The target is a Defective in cullin neddylation protein from Pentapetalae, possibly a single domain of it: MRKHYLSQFLSLFMLLSPFFPGSEEKQKSIDIESICQLLDLVLGSHFQAQVDYFNEYLKIQSDYKVINMDQWMGFYRFCNEISFPDFSNYDPELAWPLILDNFVEWMRAERT

The starting binder is an antibody Fv: VH: QVQLVQSGAEVKKPGASVKVSCKASGYISKNDLIHWVRQAPGQGLEWMGYIHFENGYSKYNEKFRGKATMTSDTSASTAYMELSSLRSDDTAVYYCARSKHVINPMDYWGQGTTVTVSS VL: DIVMTQSPSTLSASVGDRVTITCKASQDVYKYLAWYQQKPGKAPKLLISDATSLQSGVPSRFSGSGSGTEFTLTISSLQPDDFATYFCQQYFPPLNTFGQGTKLEIK

Computed backbone of the complex, before any changes:
Amino acid sequence: MRKHYLSQFLSLFMLLSPFFPGSEEKQKSIDIESICQLLDLVLGSHFQAQVDYFNEYLKIQSDYKVINMDQWMGFYRFCNEISFPDFSNYDPELAWPLILDNFVEWMRAERT
Amino acid sequence: QVQLVQSGAEVKKPGASVKVSCKASGYISKNDLIHWVRQAPGQGLEWMGYIHFENGYSKYNEKFRGKATMTSDTSASTAYMELSSLRSDDTAVYYCARSKHVINPMDYWGQGTTVTVSS
Amino acid sequence: DIVMTQSPSTLSASVGDRVTITCKASQDVYKYLAWYQQKPGKAPKLLISDATSLQSGVPSRFSGSGSGTEFTLTISSLQPDDFATYFCQQYFPPLNTFGQGTKLEIK
């Protein structure tokens, strides 16, 4: 997907998302099954490996049943800024959504 | 230490289905994956997919999506793999194997289950 | 999908020889490569993880090297027990892929 089309897809995602302006607060998040599909669609062409690992984490963890806008945008920032697959520049003291701290910890849990 | 013991050999006709079991003994951790790997006669190893033992989430090689169905029963410490609509080219040895995490290789293997499909 | 290509497909060697088996990945798999040994009628056995880490109980004559797209399994002094088929396998997401195998035969 060209950068122009990726930006266009992200804009359409925001417009077509159940995150509607003026909606009740319960429309501000997307369930795990749906968000995994949207992550593949929107970010897969540029960040396929990161998306695949994060989707695996989302499918096996039990702490989060839905993903909100901040977590979504946080993951997009994470894909752009954090070294993959070693996460060598990830700092949990920075303002990352907690779900990403947990994801990085999960990726490291069985490293020996 | 983990041991994986698979169900016995199966002979099936084309169009039938088969369900292979893989019983784990020893410690099963929260992140353990059970992989299924096939080996046709005289051929190499082919990864079919894995199932996350505790929560039942599965990931398939696209070649086997719709053909294989992986499940787990944590109370019986057993993983299953079912093949549907069997064809003669499904004749193979089917292995289960454990990995501790998605970033780890397969460190314990079952003995293999021979499935033979013939008319 | 990431394609793993082993060479050679068959290798004839004598006891005491130093042998080398190569595995090439179609994409960067970083260190996420394992080597397995398989004898006829038996399940594969994990020899090496993370490209270079020797598994417990595996003889020190086995070693692994490489990273990224090119990897090597070396047996420094071949023993009779080492005649088998060897597979590389990548486990970098999203999938797991085996090489086609290398059969190591007695000369």

The site on the target consists of the helical residues A49, D52, Y53, E56, K59, I60, W106 and M107, together with the loop residues F84, P85 and A109. It mixes aromatic and aliphatic surface with charged side chains.

Binder residues carry the label VH or VL, and numbering runs sequentially along each chain rather than by an antibody scheme. All structures and changes in binding here are predicted, not measured.

## Round 1: VH I103L

With VH I103L, in CDR-H3, the binder likely ranks far above the starting design. With isoleucine, the Fv cannot be placed reliably on the target. With leucine it can, and VH L103 lies against target Y53.

The two side chains have the same size and similar hydrophobicity, but isoleucine branches next to the backbone and leucine one carbon further out. The gain therefore plausibly comes from shape, either in the fit against the ring or in the conformation of the loop. This design becomes the running best.

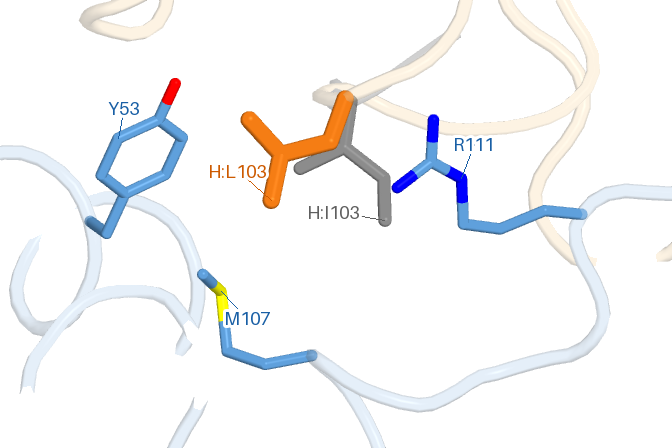
VH I103L with target Y53, M107 and R111, showing the old side chain in gray, the new one in orange and the target residues in blue. These views use one predicted model apiece and draw its polar contacts as dashes; the discussion ignores those that don't recur across predictions.

## Round 2: VL F92L

If VL F92L is made in CDR-L3, binding to the target is likely to be much poorer. The phenylalanine rests on a nonpolar patch formed by target A49, F84 and P85, whereas the leucine variant has no dependable binding arrangement. Hydrophobicity alone seems insufficient here, perhaps because leucine lacks the reach and flat face of a ring. VL F92 stays.

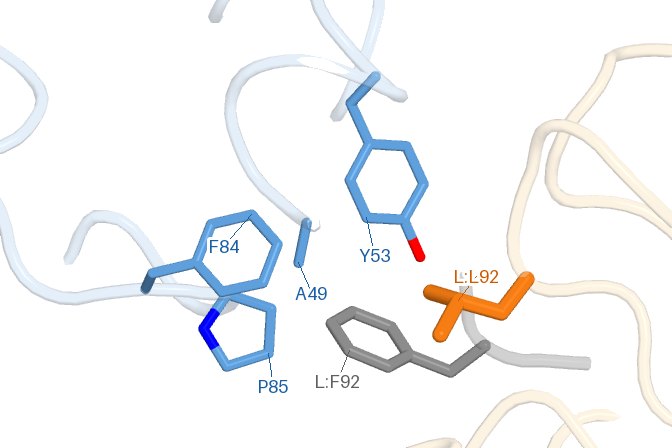
VL F92L with target A49, Y53, F84 and P85.

## Round 3: VL K31Y

What is modeled in this case is VL K31Y, in CDR-L1, and it appears to impair binding severely. The lysine sits near target R111, so removing its positive charge might be expected to relieve repulsion. Yet with tyrosine, the position of the binder becomes uncertain. The contacts do not explain the loss, and the lysine is kept.

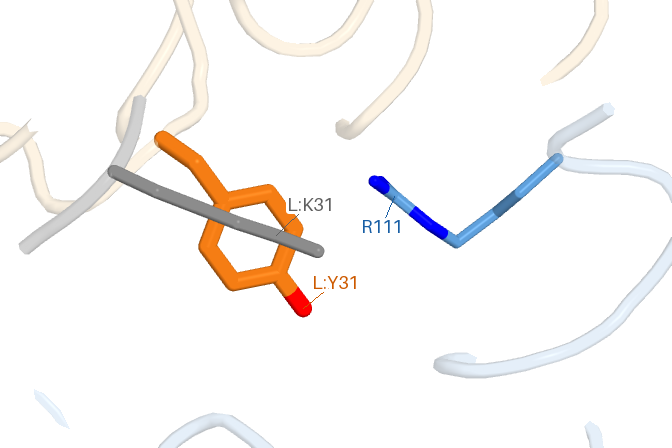
VL K31Y with target R111.

## Round 4: VL P94L

With VL P94L, in CDR-L3, the binder likely ranks above the running best. The proline touches target D52 and Y53. Leucine keeps those contacts, extends to target E56 and makes a backbone hydrogen bond to target Y53.

Leucine reaches further than proline and frees the backbone from the proline ring, and either effect could contribute. The change is carried forward with VH I103L.

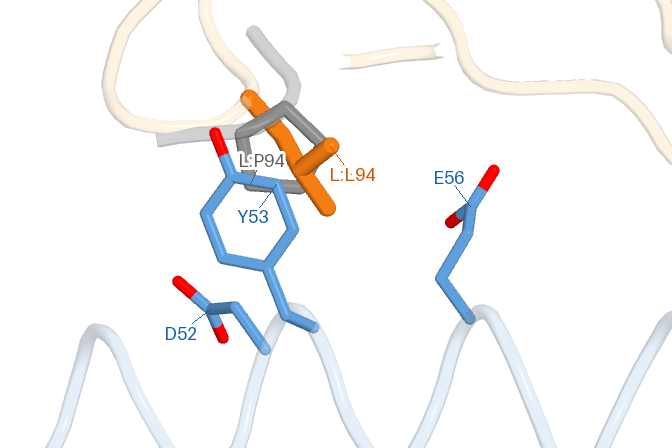
VL P94L with target D52, Y53 and E56.

## Round 5: VH D32S

If VH D32S is made in CDR-H1, binding is likely to be comparable. Neither aspartate nor serine holds a lasting contact with the target, which suggests that this negative charge contributes little. Elsewhere, VH H101 shifts its packing from target M107 to A109. The change is not kept.

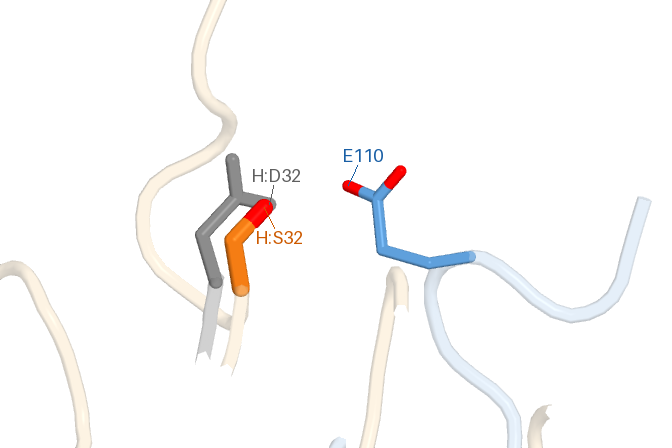
VH D32S with target E110.

## Round 6: VL P93S

Here the modeled change is VL P93S, in CDR-L3, and it appears to enhance binding. Both proline and serine only graze target Y53, so the differences lie elsewhere. The neighboring VL F92 gains a backbone hydrogen bond to target Y53. Meanwhile, VH H52 loses its packing against target E56, VH N55 its hydrogen bond to the backbone of target I60, and VH H101 its contact with target M107.

One reading is that a less constrained loop settles better against target Y53, outweighing those losses. The change joins VH I103L and VL P94L in the running best.

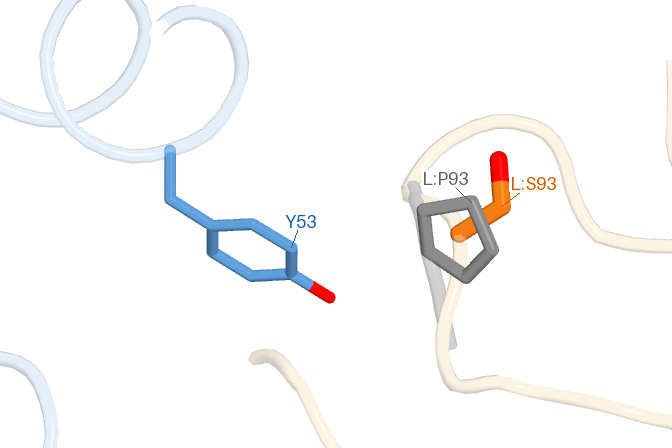
VL P93S with target Y53.

## Round 7: VH Y27M

With VH Y27M, in CDR-H1, the binder likely ranks alongside the running best. Neither the aromatic ring nor the flexible methionine engages the target consistently. VH H52 regains its packing against target E56, without evident benefit. The tyrosine stays.

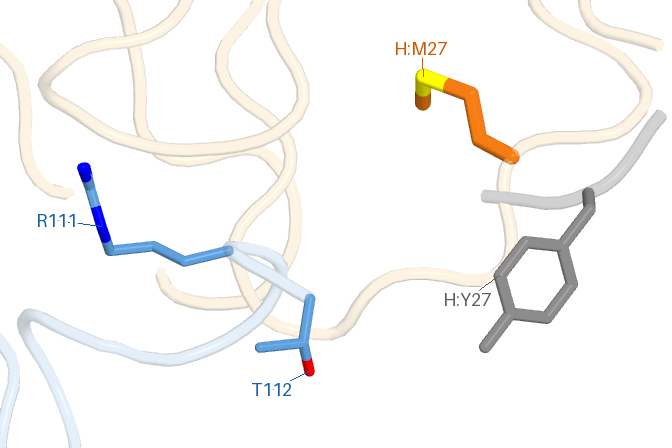
VH Y27M with target R111 and T112.

## Round 8: VL F92Y

If VL F92Y is made, binding is likely to be much the same. Tyrosine retains the packing against target A49 and P85 and the backbone hydrogen bond to target Y53. Contact with target F84 is lost, as is that between VL Y30 and target P85.

Set beside the leucine of round 2, this suggests that the aromatic ring is what matters and that an added hydroxyl is tolerated. The running best keeps phenylalanine.

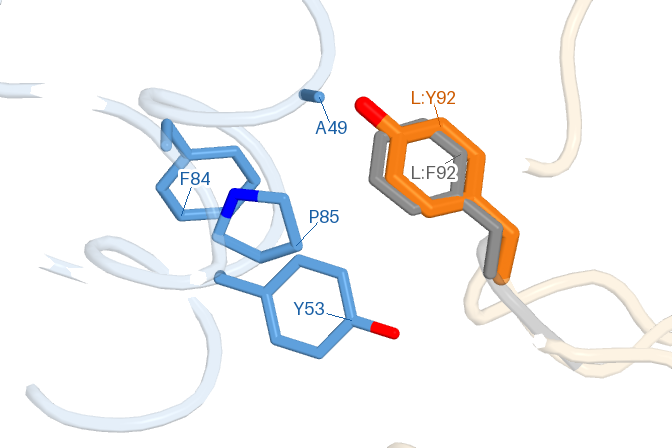
VL F92Y with target A49, Y53, F84 and P85.

## Round 9: VH S58A

This round models VH S58A, in CDR-H2, and it appears to leave binding unaffected. The position makes no sustained target contact with or without its hydroxyl. VL Y30 again loses its contact with target P85, so that interaction seems dispensable on its own. The change is not carried forward.

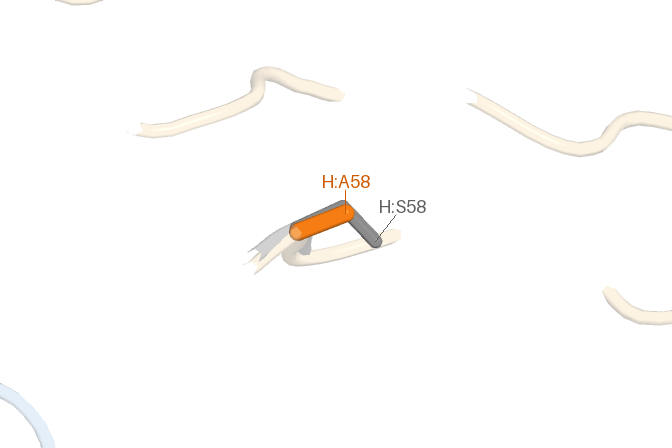
VH S58A, with no target residue close enough to be drawn.

## Round 10: VH Y27I

With VH Y27I, the binder is expected to rank level with the running best. Isoleucine offers a branched, nonpolar side chain, but like tyrosine it finds no stable partner on the target. The running best is unchanged.

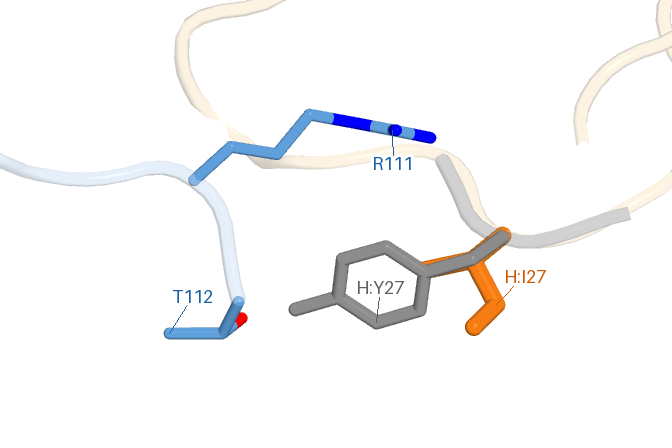
VH Y27I with target R111 and T112.

## Round 11: VH Y27T

If VH Y27T is made, binding is likely to be comparable. The small, polar threonine forms no persistent target contact, and the tyrosine has none to lose. As with methionine, packing between VH H52 and target E56 returns without lifting the design. Tyrosine is retained.

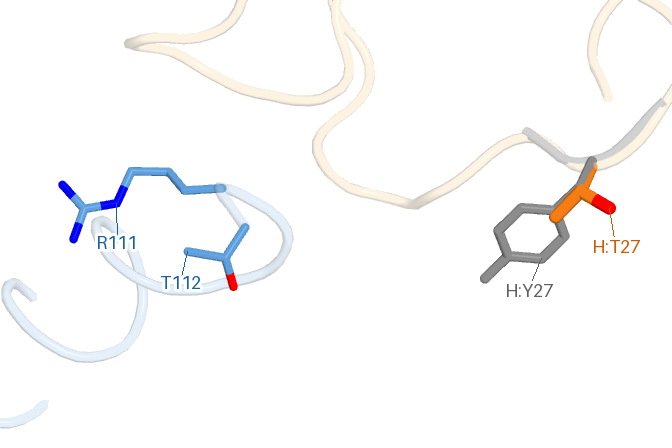
VH Y27T with target R111 and T112.

## Round 12: VH S29D

What is modeled here is VH S29D, in CDR-H1, and it appears to make little difference to binding. Serine has no regular contact with the target, while aspartate lies against target R111 and hydrogen bonds to the backbone of target T112.

A carboxylate near an arginine looks attractive. However, these residues end the target chain shown, where mobility and competition from water may cancel the benefit. The serine stays.

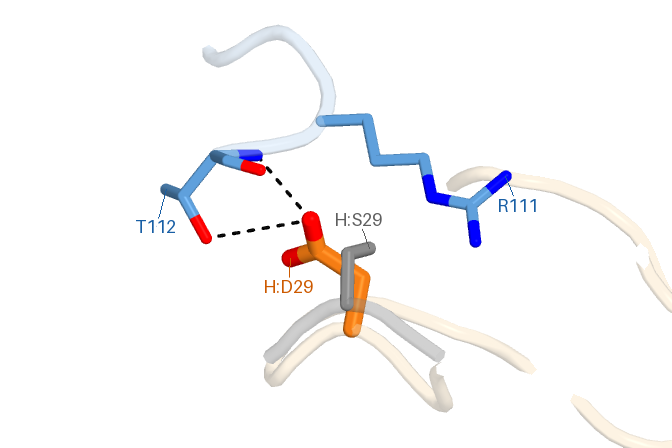
VH S29D with target R111 and T112.

## Round 13: VH Y27N

With VH Y27N, the binder likely ranks about even with the running best. The amide of asparagine can donate and accept hydrogen bonds, but it engages the target no more steadily than tyrosine does. The change is set aside.

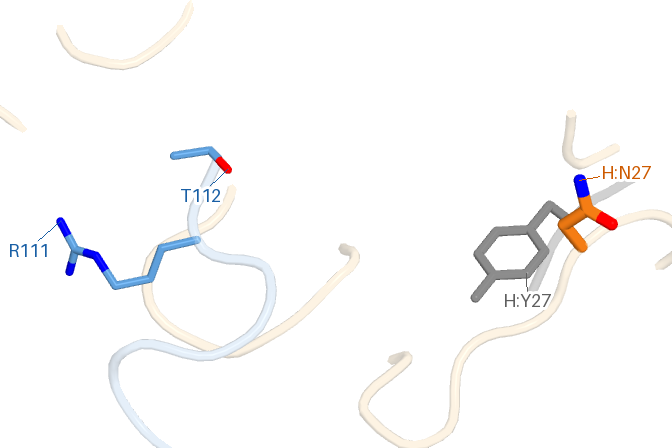
VH Y27N with target R111 and T112.

## Round 14: VH Y57L

If VH Y57L is made in CDR-H2, binding is likely to be similar. Tyrosine lies across target E56, K59 and I60, and leucine keeps only the contacts with target K59 and I60. At the same time, VH H52 picks up packing against target E56, and VH H101 against target E110.

An aliphatic side chain seems adequate on this helical surface, possibly helped by those compensating contacts. The running best keeps tyrosine.

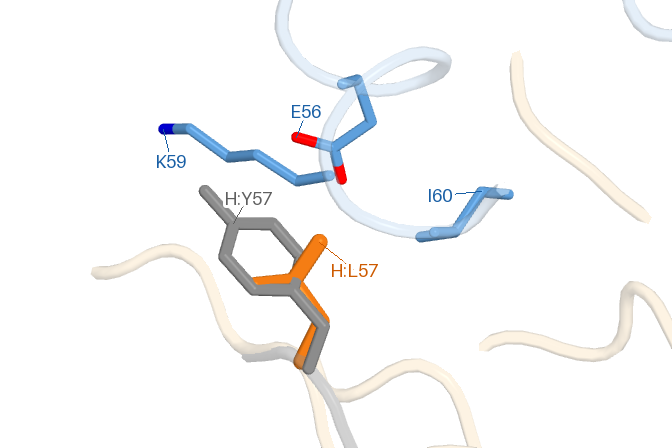
VH Y57L with target E56, K59 and I60.

## Round 15: VL F92R

The change modeled in this case is VL F92R, and it appears to impair binding. Arginine preserves the backbone hydrogen bond to target Y53 but gives up the packing against target A49, F84 and P85. VL Y30 also parts from target P85.

A charged, flexible side chain is probably a poor cover for this nonpolar patch, and the backbone bond does not seem to be enough alone. VL F92 stays.

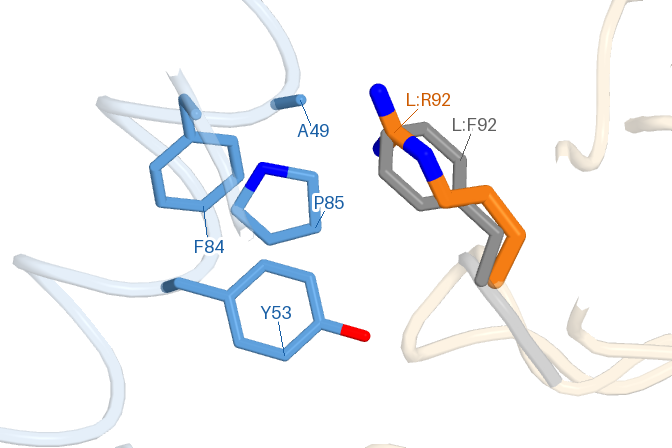
VL F92R with target A49, Y53, F84 and P85.

## Round 16: VH L103M

With VH L103M, the binder likely ranks alongside the running best. Leucine at this stage touches target Y53 and P85, and methionine does the same, while VH H52 gains packing against target E56. Neither side chain branches next to the backbone, which fits the shape argument made for isoleucine in round 1. Leucine is kept.

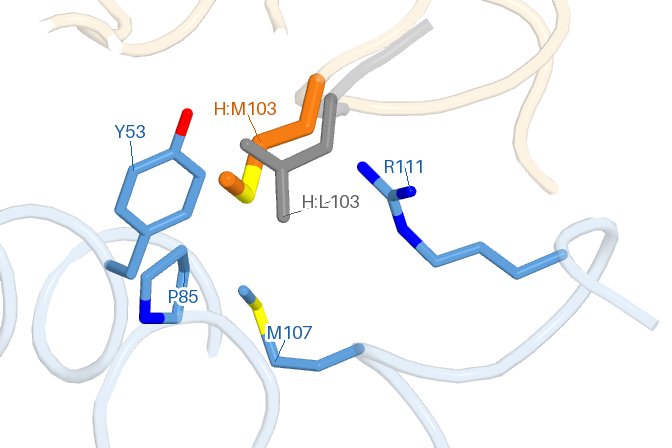
VH L103M with target Y53, P85, M107 and R111.

## Round 17: VH Y27F

If VH Y27F is made, binding is likely to be comparable. The ring has no lasting target contact with or without its hydroxyl, and the change is not kept. Aromatic, aliphatic and polar residues all fare alike here, as expected of a position outside the working interface.

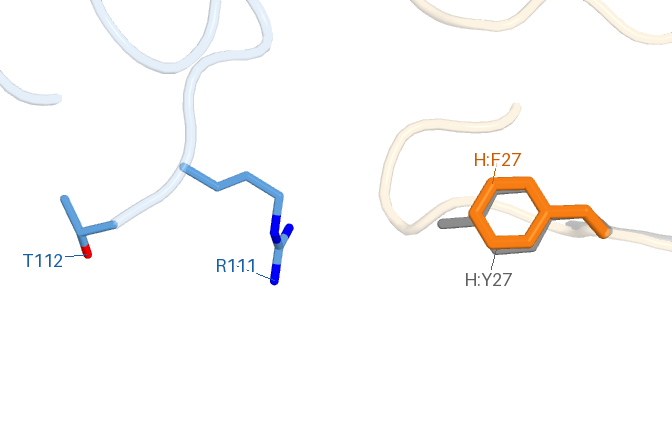
VH Y27F with target R111 and T112.

## The best design

The best design overall is that of round 6, which carries VH I103L, VL P93S and VL P94L: VH: QVQLVQSGAEVKKPGASVKVSCKASGYISKNDLIHWVRQAPGQGLEWMGYIHFENGYSKYNEKFRGKATMTSDTSASTAYMELSSLRSDDTAVYYCARSKHVLNPMDYWGQGTTVTVSS VL: DIVMTQSPSTLSASVGDRVTITCKASQDVYKYLAWYQQKPGKAPKLLISDATSLQSGVPSRFSGSGSGTEFTLTISSLQPDDFATYFCQQYFSLLNTFGQGTKLEIK

It is predicted to bind far better than the starting design, and its interface is modeled with confidence.

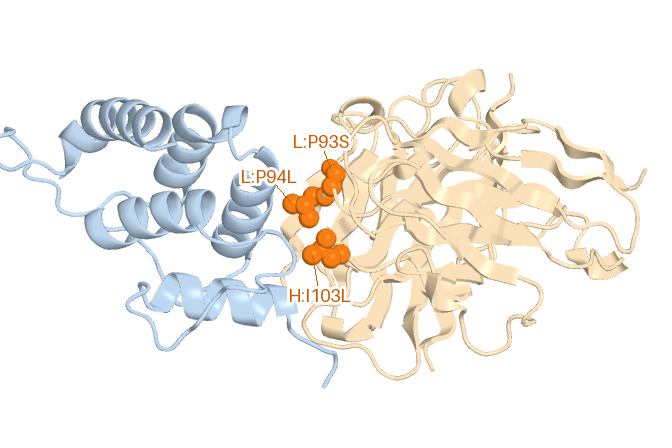
The whole final complex, with the target in pale blue, the binder in pale orange and the side chains that differ from the start as orange spheres.

## What the target wants

The predictions favor a binder that surrounds target Y53 with CDR-H3 and CDR-L3 and covers the nonpolar patch at target A49, F84 and P85. At VL 92 they favor an aromatic ring, either phenylalanine or tyrosine. At VH 103 they favor leucine or methionine, lying against target Y53 and P85. Serine at VL 93 and leucine at VL 94 each do better than proline, with the leucine spanning target D52, Y53 and E56.

Other modeled contacts surround this core. VH Y50 and VH H52 hydrogen bond to target E56, and VH K59 forms a salt bridge with it. VH H52, VH N55 and VH Y57 cover target I60. VH N31, VH H101 and VH V102 engage target W106, while VL Y30 and VL Y32 rest on target P85. Of these positions only VH 57 is varied, and it accepts leucine, so the needs of the others remain untested.

The predictions argue against isoleucine at VH 103, leucine or arginine at VL 92, proline at VL 93 or VL 94, and tyrosine in place of VL K31. They show little response to the changes tried at VH 27, 29, 32 and 58, even where new contacts form. What they reward most is a well-shaped, largely nonpolar fit around target Y53 and P85.